# An antibody Fv against an ArsR family regulator

The target is an ArsR family transcriptional regulator from Desulfovibrionaceae: MKNRTLDALQGACRRAVILRFLSEDPDHAMETRLLRSALKAVSYGVPLRQVNEDAAWLELRGLVACENAEDMLIVRITRRGLDVVAGDETVDGVERSYMEM

The starting Fv, numbered sequentially along each chain, is: VH: EVQLVESGGGVVQPGRSLRLSCAASGFTFSNKIMHWVRQAPGKGLEWVAVISLQLSPTYYADSVKGRFTISRDNSKSTLYLQMNNLRAEDTAVYYCARDDMTVDGGFYYIPRSFDYWGQGTLVTVSS VL: QSVLTQPPSVSAAPGQKVTISCSGSSSLIGGPDVSWYQQLPGTAPKLLIYDNDNRGSGIPDRFSGSKSGTSATLGITGLQTGDEADYYCGTWDDDEDGMVFGGGTKLTVL

All structures and changes in binding described here are computational predictions, and none has been checked by measurement.

## CDR-H3 and CDR-L3

What happens to the starting design, our first reference, when heavy F107I replaces a ring that rests against target R79 and L82? Predicted affinity is much lower. The mutant has no reliable modelled pose, so we can only suspect that isoleucine fits this surface poorly.

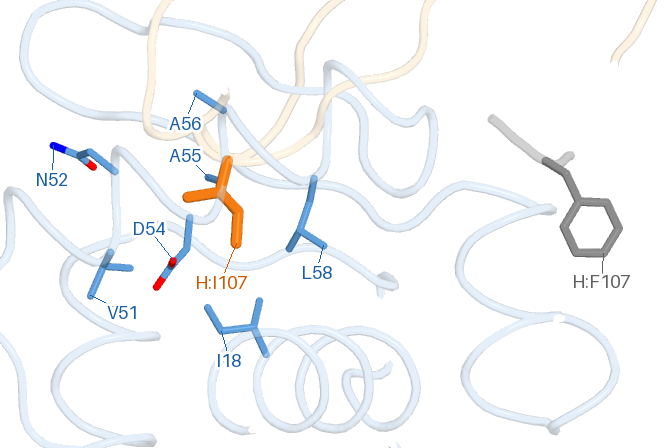
Heavy F107I is overlaid on the reference pose near target I18, V51, N52 and L58, with the old side chain gray, the new one orange and the target blue. These views use one predicted model apiece and draw its polar contacts as dashes; the description keeps to bonds found in a majority of the models.

Light D94 forms a salt bridge with target R80 but also lies near the like charge of target E89, so how does light D94F fare? It is predicted to diminish binding sharply, and no convincing complex emerges. Losing the charge pair and adding a bulky ring may cost more than any relief from repulsion.

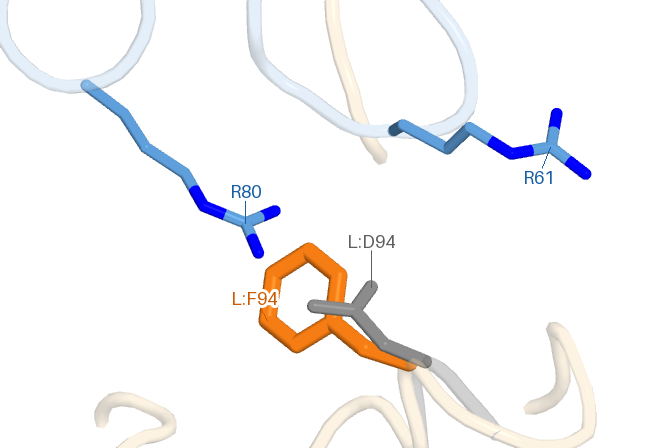
Light D94F is overlaid on the reference pose beside target R61 and R80.

## CDR-H2 and its surroundings

Heavy I33 touches target E59 and L60, and heavy P57 touches A56, W57 and L60 on the same target helix. What do heavy I33K and P57F do together? Predicted affinity is higher, and this mutant becomes the reference. Heavy F57 lies against target A56 and W57, while heavy K33 only grazes target E59. Nearby, heavy Q54 trades its hydrogen bond to target N68 for contact with target N52. The ring may cover the helix better, and the lysine may suit its acidic neighbour, but we cannot separate their contributions.

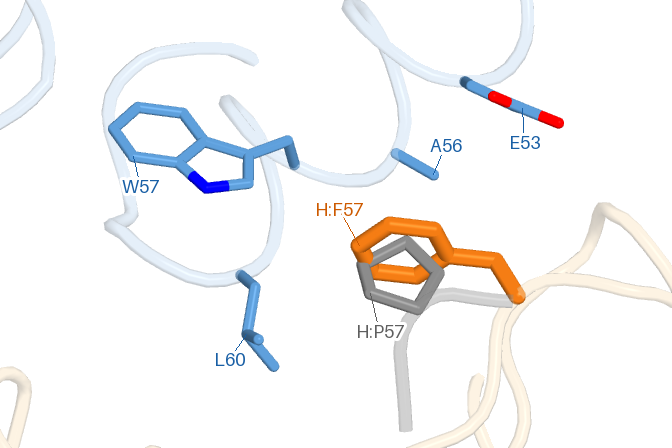
Heavy P57F is shown with target E53, A56, W57 and L60.

Neither heavy L55 nor light E96 keeps a steady hold on the target, so what should we expect from heavy L55D with light E96G? The pair is predicted to diminish binding greatly. There is no trustworthy pose, and the contacts offer no explanation.

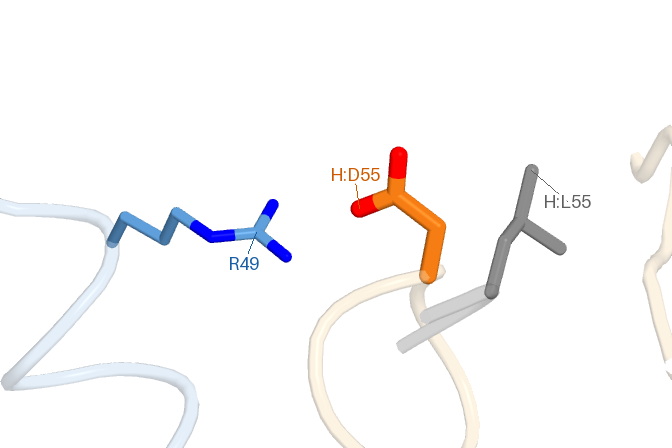
Heavy L55D is shown with target R49.

How about heavy L53N, where the leucine leans on C66 and E67 in a target strand? Predicted affinity is far lower, and the mutant cannot be placed with confidence. A polar amide probably makes a poor substitute for leucine's nonpolar packing.

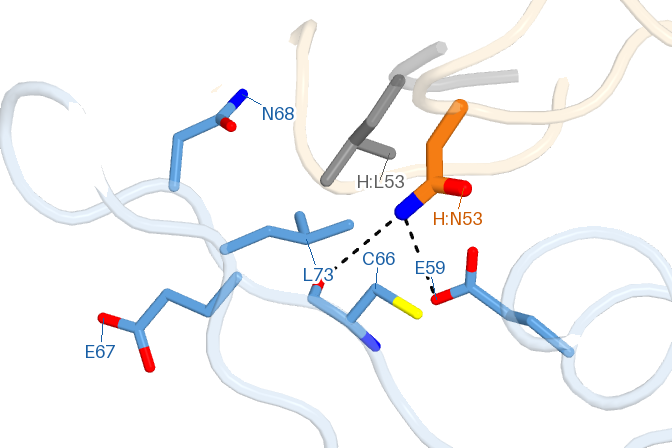
Heavy L53N appears among target E59, C66, E67, N68 and L73.

And if heavy L55D is made alone, replacing that leucine with no lasting target contact? It is predicted to boost binding and is carried forward. The aspartate has no steady partner either, so contacts do not explain the gain. The earlier double mutant's loss now points to light E96G, alone or in combination, perhaps because glycine loosens CDR-L3.

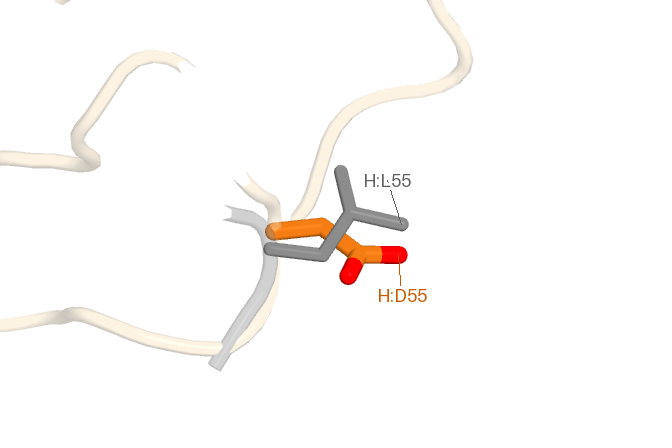
Heavy L55D is shown with no target residue close enough to draw.

## The CDR-H3 aromatics and the light chain

Heavy Y108 lies against target R76 and T78 and shares a backbone hydrogen bond with target R79, while light D97 forms a salt bridge with target R61. What follows from heavy Y108A plus light D97N? Predicted affinity is much lower. Heavy A108 touches target A65, R76 and T78, but its backbone bond moves to target I77, and heavy Y109 leaves target R79. Light N97 touches target L60 and holds target R61 with just a hydrogen bond. The shifted loop, the missing charge or both could be responsible.

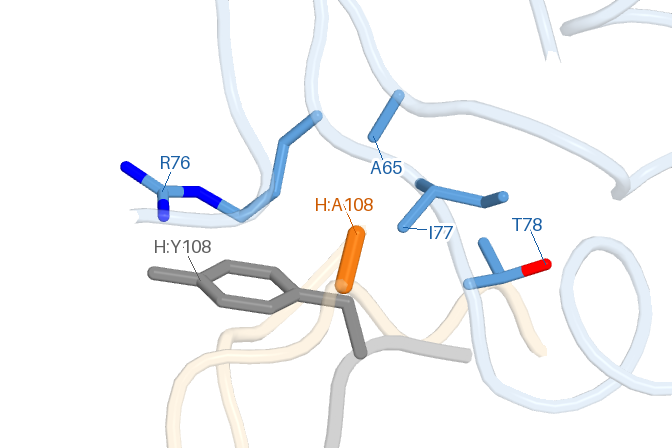
Heavy Y108A is shown with target A65, R76, I77 and T78.

Light D95 sits near another negative charge, target D92. What does light D95S do? Predicted affinity is essentially unchanged, and the reference stays. Serine removes the like-charge pairing and makes no steady contact, which suggests that the repulsion costs little.

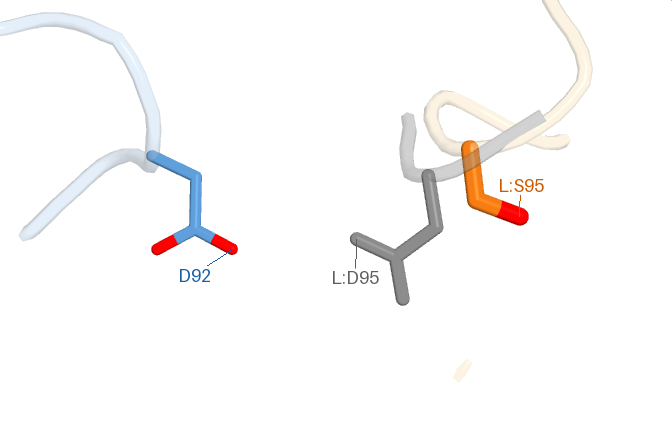
Light D95S appears beside target D92.

How does heavy F107I behave in the present reference, where the ring still meets target R79 and L82? Again it is predicted to diminish binding strongly. This time there is a pose to inspect: isoleucine keeps target R79 but loses L82. A side chain that branches so close to the backbone may lack the reach to cover both.

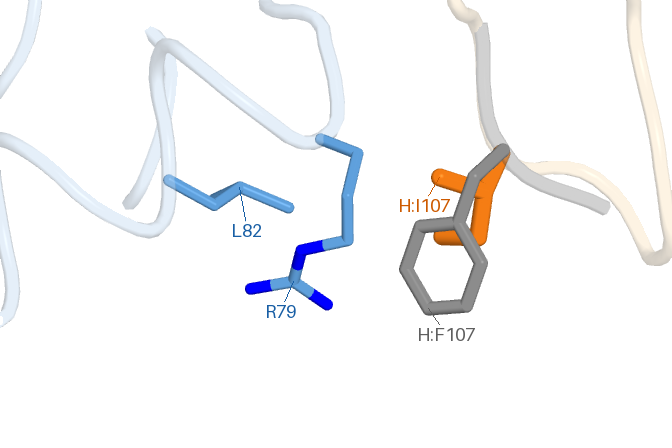
Heavy F107I is shown with target R79 and L82.

What if light W92L replaces the tryptophan that rests on target L60? Predicted affinity is far lower, with no dependable pose. Leucine is also hydrophobic, so the breadth of the indole probably matters, either for covering target L60 or for supporting neighbouring loops.

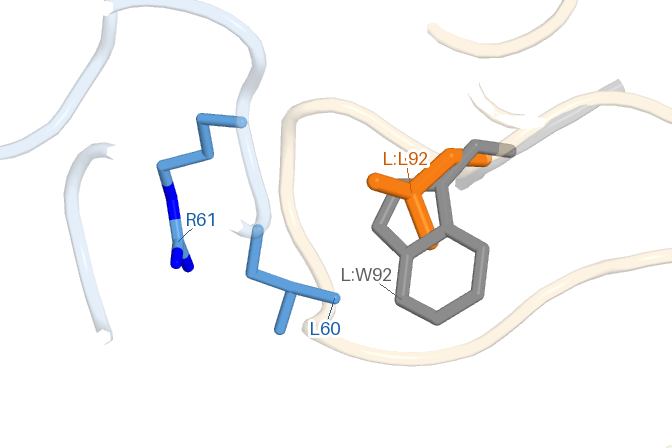
Light W92L is shown with target L60 and R61.

Heavy Y109 presses against target R79, so what comes of exchanging one ring for another in heavy Y109H? The mutation is predicted to diminish binding greatly. Histidine leaves target R79 and merely brushes T78, while heavy Y108 swaps target T78 for A65. The smaller, more polar ring seems unable to give the arginine the same broad surface.

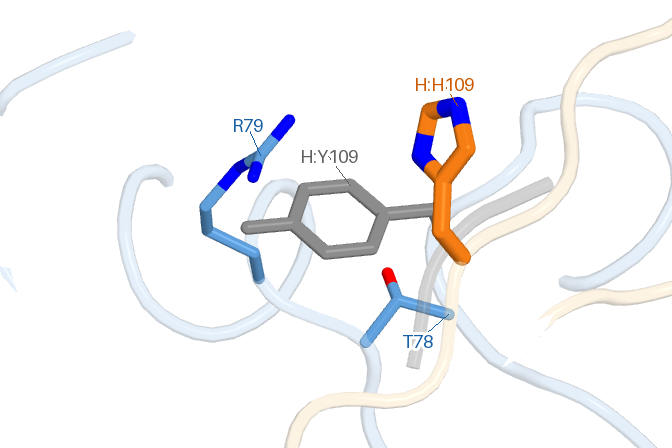
Heavy Y109H appears beside target T78 and R79.

Heavy F107 covers target R79 and L82, and heavy Y108 covers target R76 and T78. Where do heavy F107L and Y108L together leave us? Predicted affinity is lower, though the loss is smaller than with heavy F107I. Heavy L107 keeps both partners, and heavy L108 keeps target R76 and the backbone bond to R79 but loses T78. Heavy I110 picks up target T78, while heavy M101 and Y109 lose their contacts. Leucines apparently preserve part of the fit, although neither mutation is isolated here.

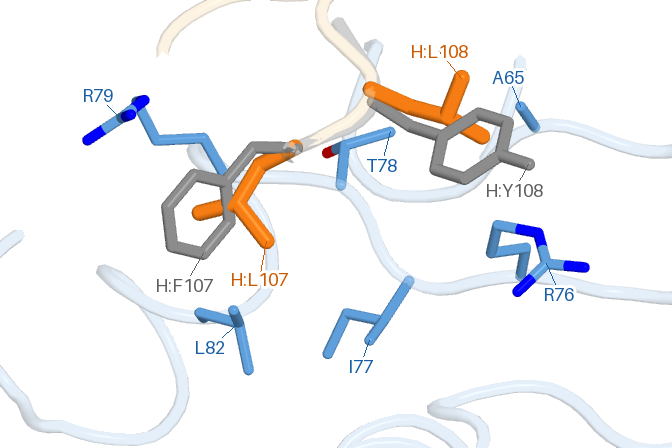
Heavy F107L and Y108L are shown with target A65, R76, T78, R79 and L82.

What about leucine one position along, with heavy Y109L replacing the tyrosine against target R79? Predicted affinity is much lower, and the modelled complex is uncertain. Taken with the histidine mutant, this suggests that neither a small ring nor aliphatic bulk can stand in for tyrosine.

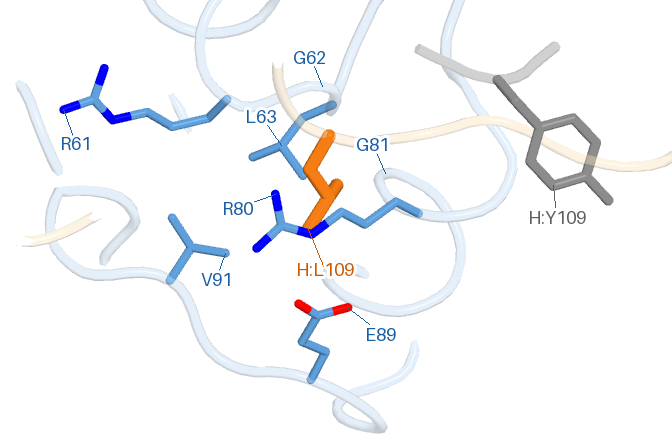
Heavy Y109L is overlaid on the reference pose near target R61, G62, L63 and R80.

## CDR-H1 and CDR-H2

Heavy N31 touches target E67 and hydrogen bonds to the backbone of target N68. How does heavy N31Y turn out? It is predicted to diminish binding severely, leaving no reliable pose. Tyrosine is probably too long to reproduce the small amide's bond and may crowd the strand.

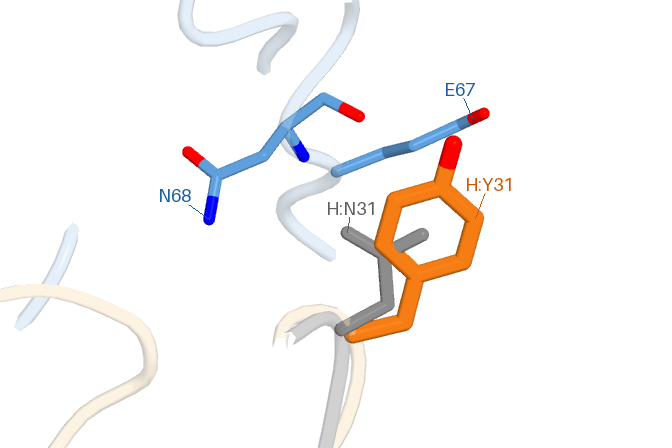
Heavy N31Y is overlaid on the reference pose beside target E67 and N68.

Heavy Q54 now touches target N52, so what is the effect of heavy Q54V? Predicted affinity is higher, and the mutant becomes the reference. Valine keeps target N52 and adds A56, C66 and L73. Around it, heavy D55 gains a hydrogen bond to target N52, the backbone of heavy L53 bonds to target N68, and heavy N31 also packs against that residue, although heavy K33 loses target E59. A compact nonpolar side chain likely fills the space between helix and strands, letting its neighbours settle closer.

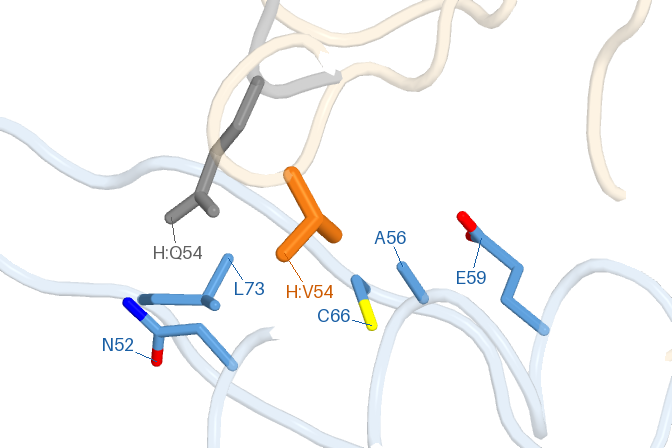
Heavy Q54V appears among target N52, A56, E59, C66 and L73.

Heavy F57 now lies along target N52, E53 and A56, while light G98 has no steady target partner. What happens with heavy F57P and light G98S? Together they are predicted to diminish binding greatly, and no convincing pose remains. Removing the ring may uncover the helix, or serine may disturb CDR-L3. The starting design has a modelled interface with proline here, so we should not blame the reversion alone.

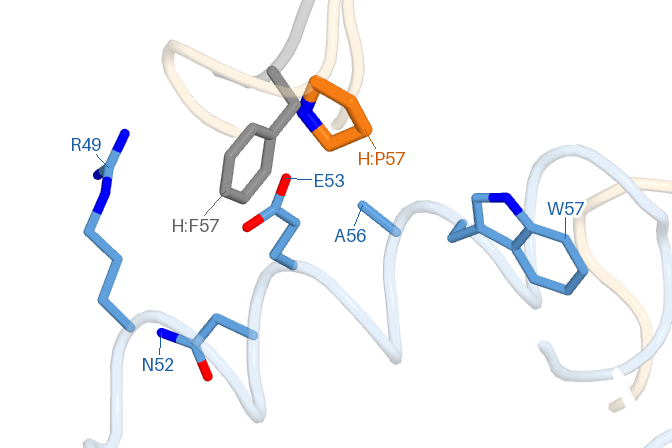
Heavy F57P is overlaid on the reference pose near target N52, E53, A56 and W57.

What does heavy Y108A do by itself, given the tyrosine's contacts with target R76 and T78 and its backbone bond to target R79? Predicted affinity is far lower. Alanine touches target A65 and R76, its backbone bond again moves to target I77, and heavy Y109 again loses target R79. New contacts from heavy V103 and G106 to target R76, and from heavy F107 to target H28, do not compensate. The loss needs no light chain mutation, and since leucine keeps the original backbone bond, bulk here probably holds the loop in register.

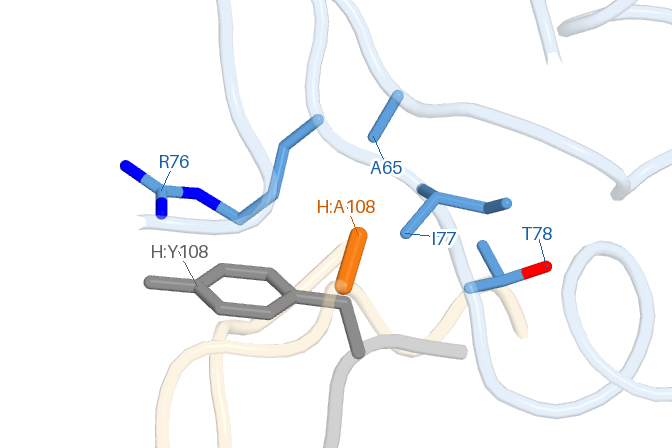
Heavy Y108A appears with target A65, R76, I77 and T78.

Heavy V54 meets target N52, A56, C66 and L73, so how does a larger hydrophobic residue fare in heavy V54F? It is predicted to diminish binding sharply. Phenylalanine retains only target N52 and L73, and the neighbouring contacts gained with valine disappear, including both hydrogen bonds. The ring likely exceeds the available space and props the loop away.

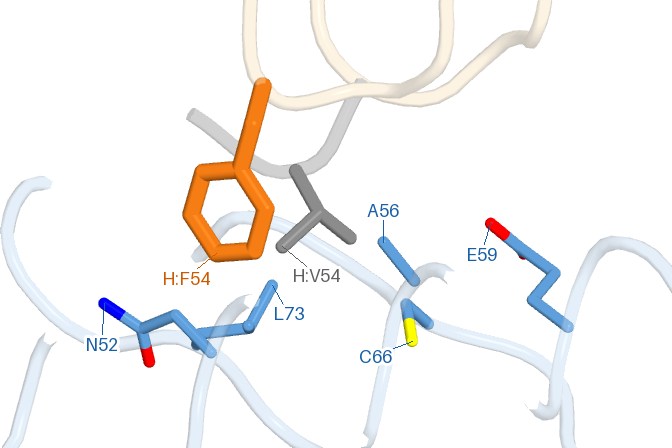
Heavy V54F is shown among target N52, A56, E59, C66 and L73.

## The interface as a whole

The best design carries heavy I33K, Q54V, L55D and P57F, with the light chain unchanged. Its predicted affinity is much higher than that of the starting design, and its interface is modelled with confidence.

Its sequence is: VH: EVQLVESGGGVVQPGRSLRLSCAASGFTFSNKKMHWVRQAPGKGLEWVAVISLVDSFTYYADSVKGRFTISRDNSKSTLYLQMNNLRAEDTAVYYCARDDMTVDGGFYYIPRSFDYWGQGTLVTVSS VL: QSVLTQPPSVSAAPGQKVTISCSGSSSLIGGPDVSWYQQLPGTAPKLLIYDNDNRGSGIPDRFSGSKSGTSATLGITGLQTGDEADYYCGTWDDDEDGMVFGGGTKLTVL

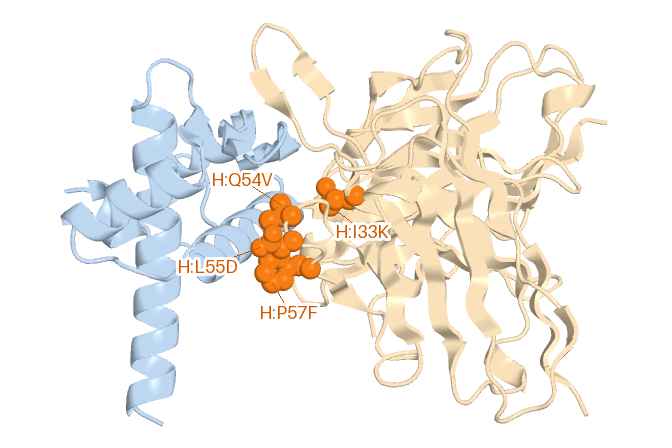
The final complex shows the target in pale blue and the binder in pale orange, with side chains that differ from the start as orange spheres.

So what does this target want from a binder? In CDR-H2, the predictions favor nonpolar side chains of fitting size: leucine at heavy 53 against target C66, and compact valine at heavy 54 between target A56, C66 and L73. They favor aspartate over leucine at heavy 55, which ends up bonded to target N52. Phenylalanine at heavy 57 along the helix and lysine at heavy 33 are supported only as a pair.

Around target R76 to L82, the predictions favor the aromatic run of heavy F107, Y108 and Y109, with the backbone bond to target R79 in place. They also favor a small amide at heavy 31 for the backbone of target N68, and a broad ring at light 92 over target L60. Light D94 is worth keeping, as probably are light E96 and the salt bridge from light D97 to target R61, though those two are changed only in double mutants.

The changes to avoid, by these predictions, are shrinking the contacting aromatics, making heavy 53 polar, and putting large rings at heavy 31, heavy 54 or light 94.